# Minibinder against the AMP-binding enzyme C-terminal domain from Geodermatophilus africanus

The target was the AMP-binding enzyme C-terminal domain-containing protein from Geodermatophilus africanus, possibly one domain of a longer protein. In enzymes of this family, the C-terminal domain is a small, mobile unit that helps complete the active site.

Target sequence: MEGRADDVLRFPGVTLRPLTLRSVFVATPEVVEYQVRQTARGVHAAAVVAAALDRAGLADRLRTALAGAGLPDPVVTVETVTAVPVDARTGKAKRFLSLAPGTAS

The site combined a greasy patch with polar loops. Target residues Val32, Glu33, Val48 and Val49 lay in strands, with Ala50 just beyond. One loop region ran through Thr82, Ala83, Val84 and Val86, and another, rich in positive charge, ran from Ala88 to Arg95.

The binder was an 82-residue helical minibinder.

Starting binder sequence: HIALGFFYLLNPRGVPLPRSSEEAERLYRSFLRFVRERYGEAFVRRVERLVREAVREGRFSEEANSILSALFDRFLRRLAAQ

Backbone model:
Amino acid sequence: MEGRADDVLRFPGVTLRPLTLRSVFVATPEVVEYQVRQTARGVHAAAVVAAALDRAGLADRLRTALAGAGLPDPVVTVETVTAVPVDARTGKAKRFLSLAPGTAS
Amino acid sequence: HIALGFFYLLNPRGVPLPRSSEEAERLYRSFLRFVRERYGEAFVRRVERLVREAVREGRFSEEANSILSALFDRFLRRLAAQ
Repeated sequence: MEGRADDVLRFPGVTLRPLTLRSVFVATPEVVEYQVRQTARGVHAAAVVAAALDRAGLADRLRTALAGAGLPDPVVTVETVTAVPVDARTGKAKRFLSLAPGTAS
Repeated sequence: HIALGFFYLLNPRGVPLPRSSEEAERLYRSFLRFVRERYGEAFVRRVERLVREAVREGRFSEEANSILSALFDRFLRRLAAQ
């Protein structure tokens, strides 16, 4: 169940399972909800927070996790937001958005 | 009123309605206690505001959707683990 195919982030030569990044967020209690969008060199994280977030610290931990998974020189950015998109029918957020191959538009 | 209204808004998302207004109030208070214990007093006040606004409007705002869905899911998982 974990790591559904539509949740996998695929970079050239590296496939990253969401569990690797999810563990970082689980260890970051001030983050209530998040959405991670794959970028060409890494990820952009949008976080809804319950308290002040050390964004640079979170970015560093995410970068370290990506590097540990084999992504060379990962680039990570973090922003705090008031909301992330949720599916209106289920109320659940899609937490990991990949760059789809062949639709990189 | 708030408690039952909150559960009416959650029901289309698969959360069973409480069997009575008394049960709704107990569950809502337990949810708020969970939020307070995990995230602190300032955040639970924000959650209470989001719930009151949603019940008044008859729908969740975008902010409420992001926050309340995640929090209620965590609350239910805590209950199932007891």

In the starting model, binder Tyr39 and Phe43 covered target Val32 and Ala50, while binder Arg46 hydrogen-bonded to the backbone of Val49. Helix 4 supplied most of the rest: Asn65, Ser66, Ile67, Ser69, Ala70, Leu71 and Arg74. Arg13 on helix 1 reached target Thr90 and Gly91.

Structures and changes in binding alike were computed, not measured, and whether any of these designs binds is unknown. Each variant below was built on the parent, meaning the best design up to that point.

Variant 1. In the event of E62D + A70G, affinity for the target was predicted to increase. Both positions were on helix 4. Asp62 kept the faint contact with target Ala83 that Glu62 had made. Ala70 had rested against target Glu33; Gly70 instead hydrogen-bonded to Glu33 through its own backbone, and binder Ser69 gained a hydrogen bond to the same residue. Ile67 lost Val48, and Arg74 lost its packing on Val32. The new polar bonds to Glu33 probably outweighed those losses, though the two mutations were not separated. Both entered the parent.

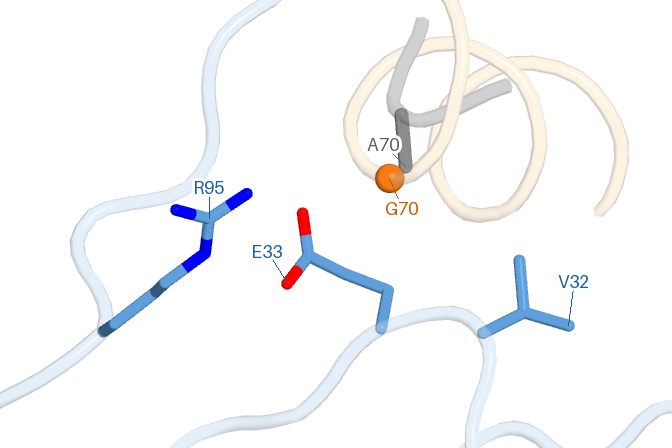
Close-up of A70G with target Val32, Glu33 and Arg95; the old side chain is gray, the new one orange and the target's residues blue. Dashes in these pictures mark polar contacts in a single prediction; the description keeps to bonds found in a majority of the models.

Variant 2. The R13H + I67M variant was predicted to be a far weaker binder than the parent. Arg13 on helix 1 had lain against target Thr90 and Gly91, and Ile67 on helix 4 had lightly met Val32 and Val48. Neither replacement could be placed reliably in the model. Histidine is shorter than arginine and usually carries less charge, which may have cost the loop contact. The parent stood.

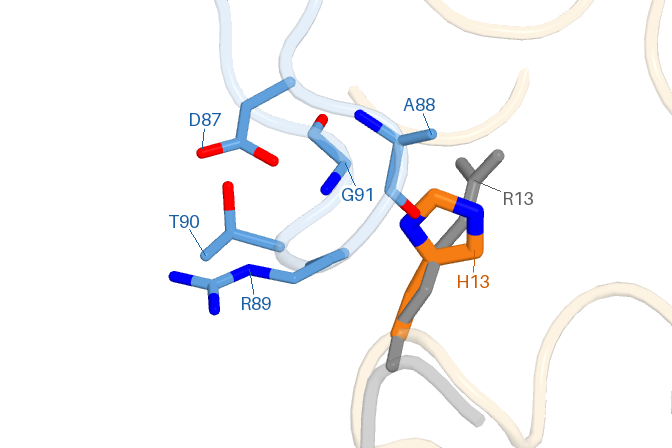
Close-up of R13H, laid onto the parent's pose, with target Asp87, Ala88, Arg89, Thr90 and Gly91.

Variant 3. The L71I + D73Q change was predicted to help binding. On helix 4, Ile71 covered target Val32 just as Leu71 had, and residue 73 had no lasting contact with the target as either Asp or Gln. The visible gain was elsewhere: the side chain of binder Arg13 now hydrogen-bonded to the backbone of target Ala88. The contacts did not show how the mutations brought that about. Both joined the parent.

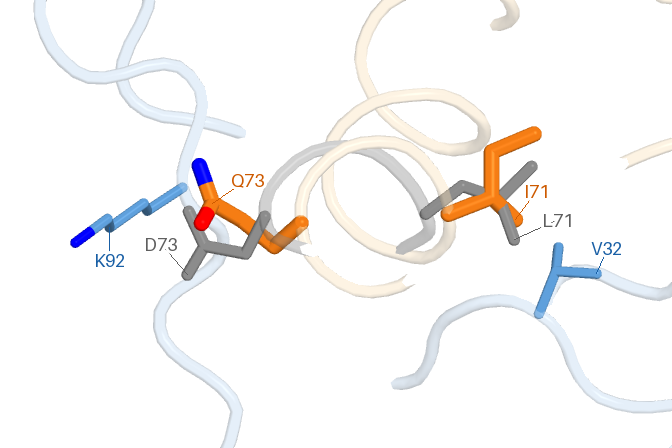
Close-up of L71I + D73Q with target Val32 and Lys92.

Variant 4. Y39I + E63A was likely a severe setback. Tyr39 on helix 2 had covered target Val32 and Ala50, while Glu63 on helix 4 had only grazed Thr82 and Ala83. Neither new residue had a dependable position in the model. Isoleucine is greasy but has no aromatic ring, so it may have filled the Val32 and Ala50 patch poorly. Neither mutation was kept.

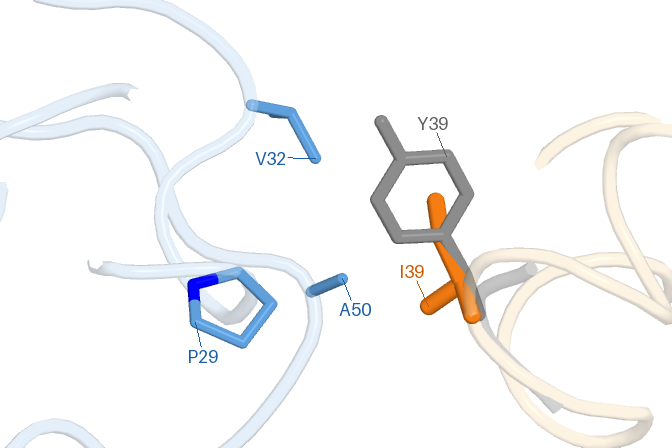
Close-up of Y39I, laid onto the parent's pose, with target Pro29, Val32 and Ala50.

Variant 5. Judged against the parent, I71L + R74K was modelled as conferring much diminished binding to the target. Both helix 4 residues had worked at target Val32, Ile71 by packing and Arg74 by a hydrogen bond to its backbone. Leu71 and Lys74 held neither contact. Lysine keeps the charge but offers fewer hydrogen-bonding groups than arginine, a possible part of the loss. Ile71 and Arg74 stayed.

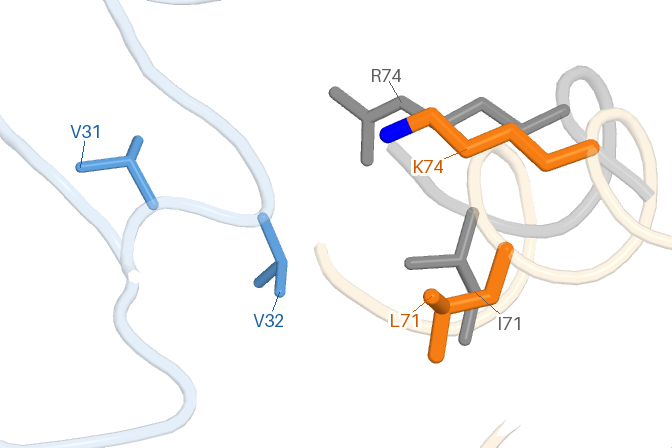
Close-up of I71L + R74K with target Val31 and Val32.

Variant 6. Once the R13K + F43V variant was considered, binding to the target was expected to decrease sharply relative to the parent. Arg13 had bonded to the backbone of target Ala88 and rested on Thr90 and Gly91; Phe43 on helix 3 had covered Val32 and Ala50. Both replacements lost a trustworthy placement. Valine is much smaller than phenylalanine and probably left the greasy patch underfilled. The parent was unchanged.

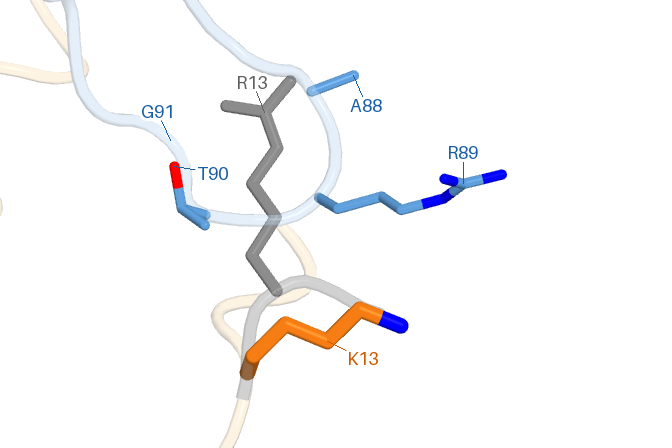
Close-up of R13K with target Ala88, Arg89, Thr90 and Gly91.

Variant 7. In the event of G70A + L76E, affinity for the target was predicted to fall steeply. Ala70 returned to side-chain contact with target Glu33, and the backbone hydrogen bond from Gly70 disappeared. Ile67 regained Val48, but Arg13 lost Ala88, Thr90 and Gly91. Residue 76 had no steady contact before or after. The lost polar contacts probably mattered more than the regained greasy one. Gly70 and Leu76 remained.

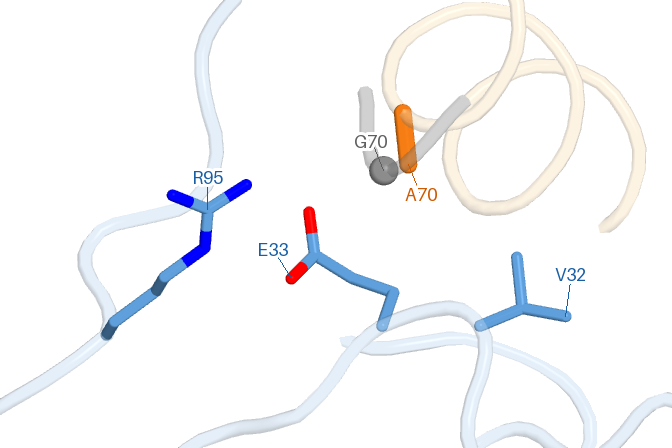
Close-up of G70A with target Val32, Glu33 and Arg95.

Variant 8. The Y39M + S66K variant was predicted to be a far weaker binder than the parent. Tyr39 had covered target Val32 and Ala50; Ser66 on helix 4 had sat against Ala83 and hydrogen-bonded to the backbone of Val84. Neither Met39 nor Lys66 was confidently positioned. Lysine is far bulkier than serine and may not have fitted so close a contact. Both mutations were dropped.

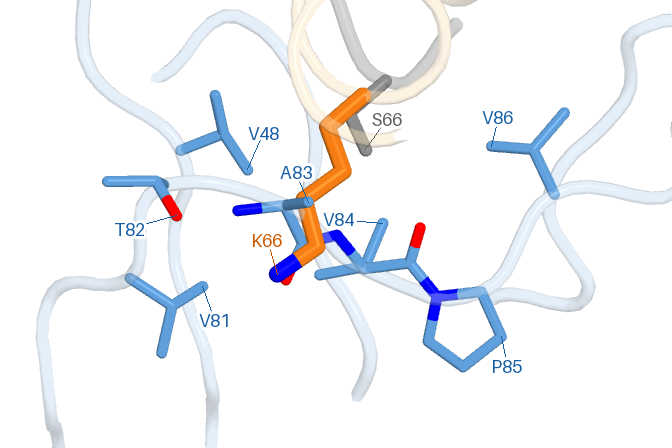
Close-up of S66K, laid onto the parent's pose, with target Val48, Val81, Thr82, Ala83, Val84, Pro85 and Val86.

Variant 9. The R13V + F43A change was predicted to hurt binding badly. Valine at 13 could not replace arginine's side-chain hydrogen bond to the backbone of target Ala88, and alanine at 43 offered little surface to Val32 and Ala50. The model settled on no reliable position for either. The loss of both polar reach and greasy bulk is a plausible cause. The parent carried on as before.

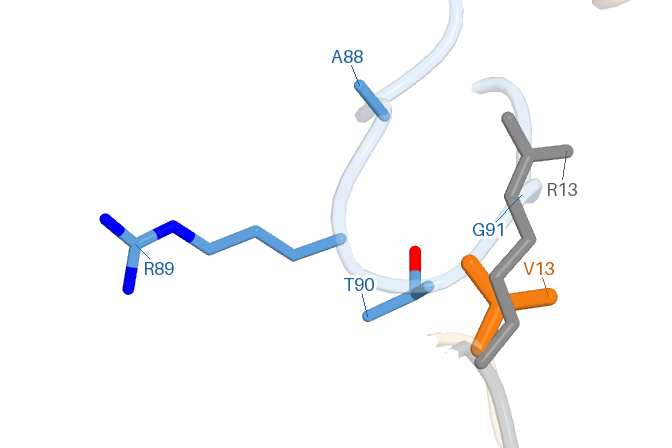
Close-up of R13V, laid onto the parent's pose, with target Ala88, Arg89, Thr90 and Gly91.

Variant 10. F43Y + R74K was likely a severe setback. Tyrosine kept the aromatic ring at 43 but added a hydroxyl where Phe43 had met target Val32 and Ala50. Lys74 replaced the arginine bonded to the backbone of Val32. Neither contact could be relied on afterwards. The added polarity may have suited the greasy patch poorly, though R74K clouds the reading. Neither mutation was adopted.

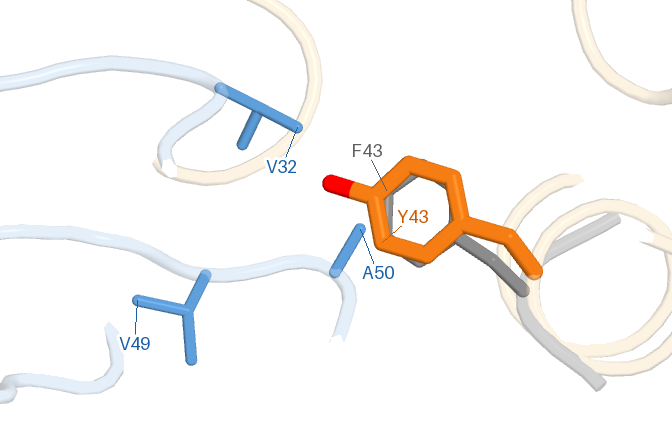
Close-up of F43Y, laid onto the parent's pose, with target Val32, Val49 and Ala50.

Variant 11. Judged against the parent, E63Q + R74E was modelled as conferring much diminished binding to the target. Glu63 had only brushed target Thr82 and Ala83, whereas Arg74 had bonded to the backbone of Val32. Both new residues were left without a firm placement. Glutamate reverses arginine's charge and cannot donate a hydrogen bond in its usual charged form, so losing the Val32 bond was unsurprising. Glu63 and Arg74 were retained.

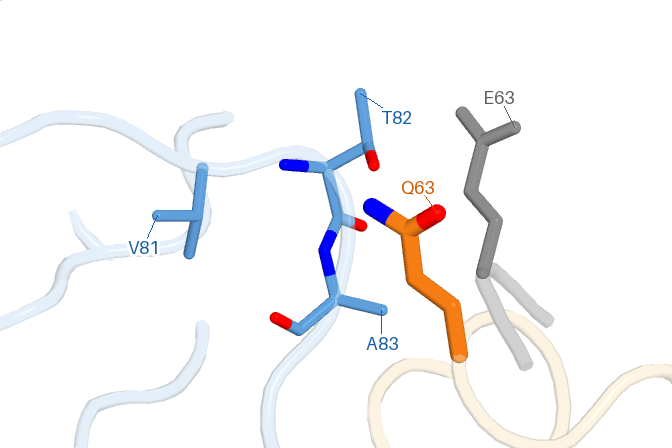
Close-up of E63Q, laid onto the parent's pose, with target Val81, Thr82 and Ala83.

Variant 12. Once the F43Y + R46E variant was considered, binding to the target was expected to drop sharply relative to the parent. These helix 3 neighbors had divided the work, Phe43 covering target Val32 and Ala50 and Arg46 bonding to the backbone of Val49. Neither contact survived with confidence. The charge reversal at 46 probably removed the Val49 bond. The parent kept Phe43 and Arg46.

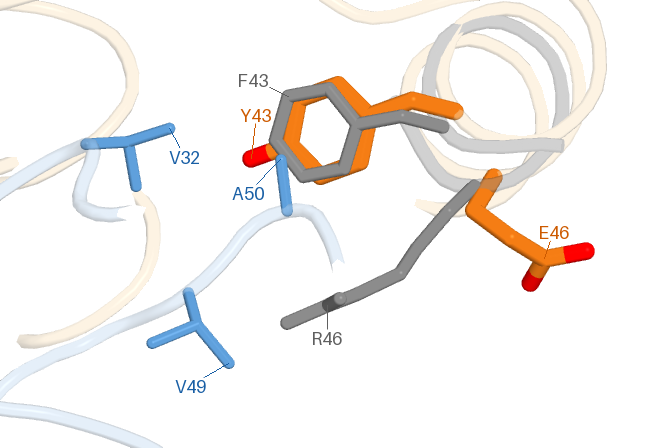
Close-up of F43Y + R46E, laid onto the parent's pose, with target Val32, Val49 and Ala50.

Variant 13. In the event of R13E + F43H, affinity for the target was predicted to fall steeply. Glu13 took the place of the arginine that met target Ala88, Thr90 and Gly91, and His43 that of the phenylalanine over Val32 and Ala50. Neither was placed dependably. Despite the positive charge nearby on the target, a negative residue at 13 did not rescue the contact; histidine was probably too polar for the greasy patch. Both were discarded.

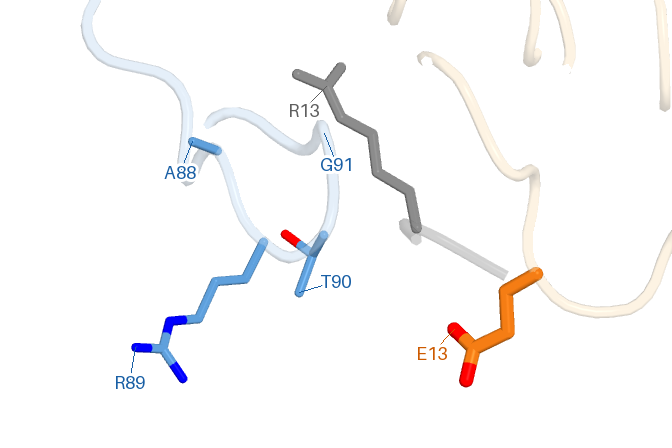
Close-up of R13E, laid onto the parent's pose, with target Ala88, Arg89, Thr90 and Gly91.

Variant 14. The E63H + I71Y variant was predicted to be a far weaker binder than the parent. Glu63 had made only slight contact with target Thr82 and Ala83, while Ile71 had packed against Val32. The modelled positions of both replacements were unreliable. Tyrosine is larger and more polar than isoleucine, and may not have fitted against Val32. Ile71 and Glu63 stayed in place.

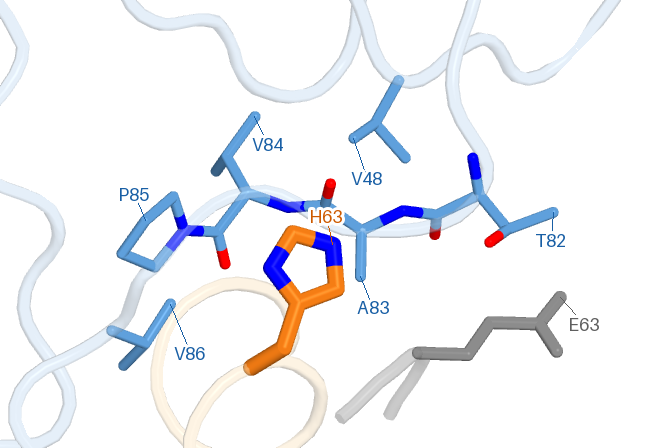
Close-up of E63H, laid onto the parent's pose, with target Val48, Thr82, Ala83, Val84, Pro85 and Val86.

Variant 15. The F43L + R77E change was predicted to hurt binding badly. Here the model still showed a contact at 43: leucine met target Ala50 but no longer Val32. Residue 77 on helix 4 had no steady target contact as Arg or as Glu. Leucine, smaller and without a ring, probably covered less of the patch. The parent was not altered.

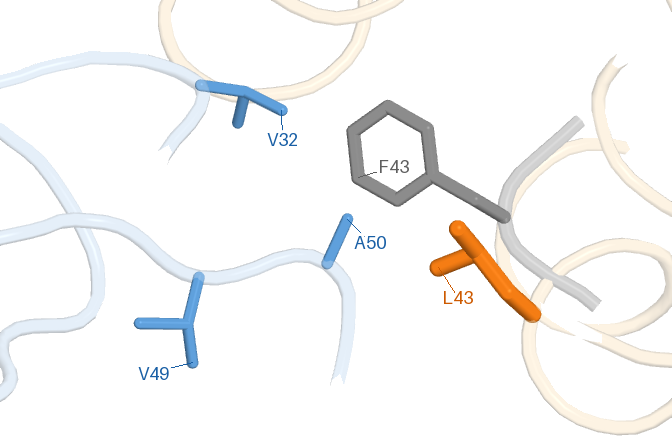
Close-up of F43L with target Val32, Val49 and Ala50.

Variant 16. R46E + S66G was likely a severe setback. Arg46 had bonded to the backbone of target Val49, and Ser66 to the backbone of Val84 while resting on Ala83. Glu46 and Gly66 both lacked a reliable placement. Glycine has no side chain with which to replace serine's hydrogen bond, so two polar anchors were probably lost together. Neither mutation went forward.

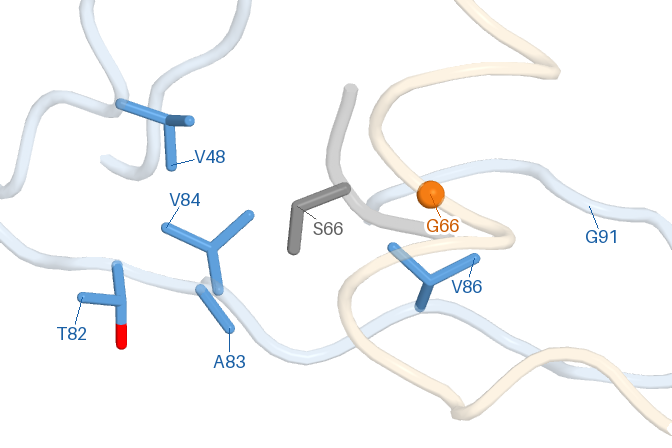
Close-up of S66G, laid onto the parent's pose, with target Val48, Thr82, Ala83, Val84, Val86 and Gly91.

Variant 17. Judged against the parent, F43W + R46G was modelled as conferring much diminished binding to the target. Tryptophan kept an aromatic, greasy group at 43 but was larger than the phenylalanine over target Val32 and Ala50. Gly46 had no side chain to bond to the backbone of Val49. Neither residue was confidently placed, and the extra bulk and the missing arginine may both have contributed. The parent stayed the same.

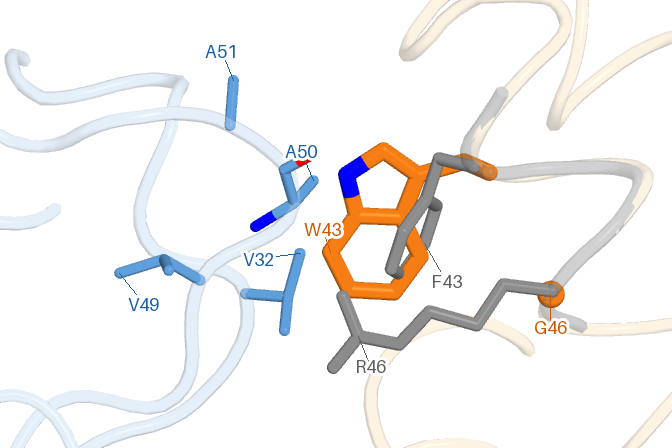
Close-up of F43W + R46G, laid onto the parent's pose, with target Val32, Val49, Ala50 and Ala51.

Variant 18. Once the R13K + Y39H variant was considered, binding to the target was expected to decrease sharply relative to the parent. Lys13 replaced the arginine at target Ala88, Thr90 and Gly91, and His39 the tyrosine over Val32 and Ala50. Both contacts lost their dependable placement. Histidine's smaller, more polar ring was probably a poor substitute for tyrosine on that patch. Neither mutation was accepted.

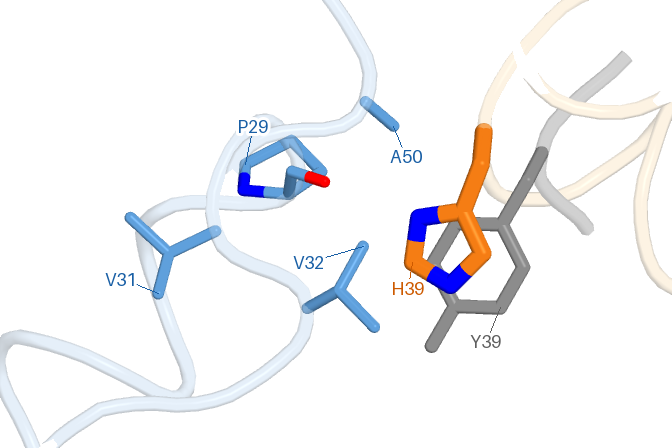
Close-up of Y39H with target Pro29, Val31, Val32 and Ala50.

The best design overall was the parent left by Variant 3, carrying E62D + A70G + L71I + D73Q. It was predicted to bind better than the starting design, through a confidently modelled interface.

Final binder sequence: HIALGFFYLLNPRGVPLPRSSEEAERLYRSFLRFVRERYGEAFVRRVERLVREAVREGRFSDEANSILSGIFQRFLRRLAAQ

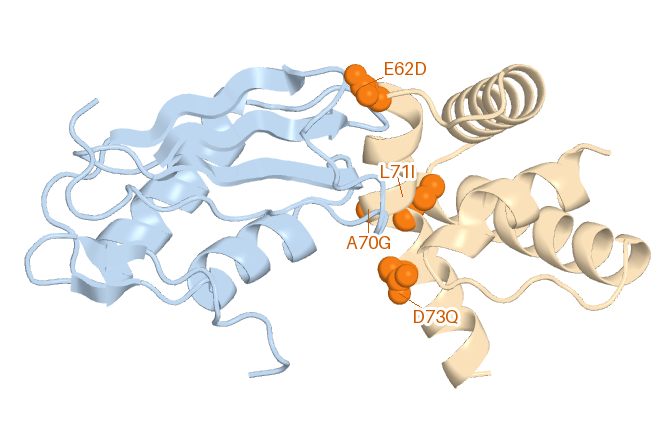
The whole final complex, with the target pale blue, the binder pale orange and the side chains that differ from the start shown as orange spheres.

What this target wants from a binder

The predictions favored an aromatic, greasy cover over target Val32 and Ala50, with Tyr at 39 and Phe at 43. Every smaller, larger or more polar replacement tried at 43 came in a losing pair, as did Ile, Met and His at 39. Around that patch, they favored arginines that hydrogen-bond to the target's backbone: Arg46 at Val49, Arg74 at Val32 and Arg13 at Ala88. Lysine did not stand in for arginine at 13 or 74, and glutamate fared no better at 13, 46 or 74.

On helix 4, a small polar Ser66 suited Ala83 and Val84, and Gly70 with Ser69 suited Glu33. Ile71 suited Val32, although Leu71 also touched it in the earlier models. Asn65 and Ser69 were never varied, so their value rests on their contacts alone. Since all these mutations were tested in pairs, the cost of any single one remains uncertain. The safest reading is to keep the aromatic pair, the three arginines and the small residues at 66 and 70, and to avoid charge reversal or lost bulk at those anchors.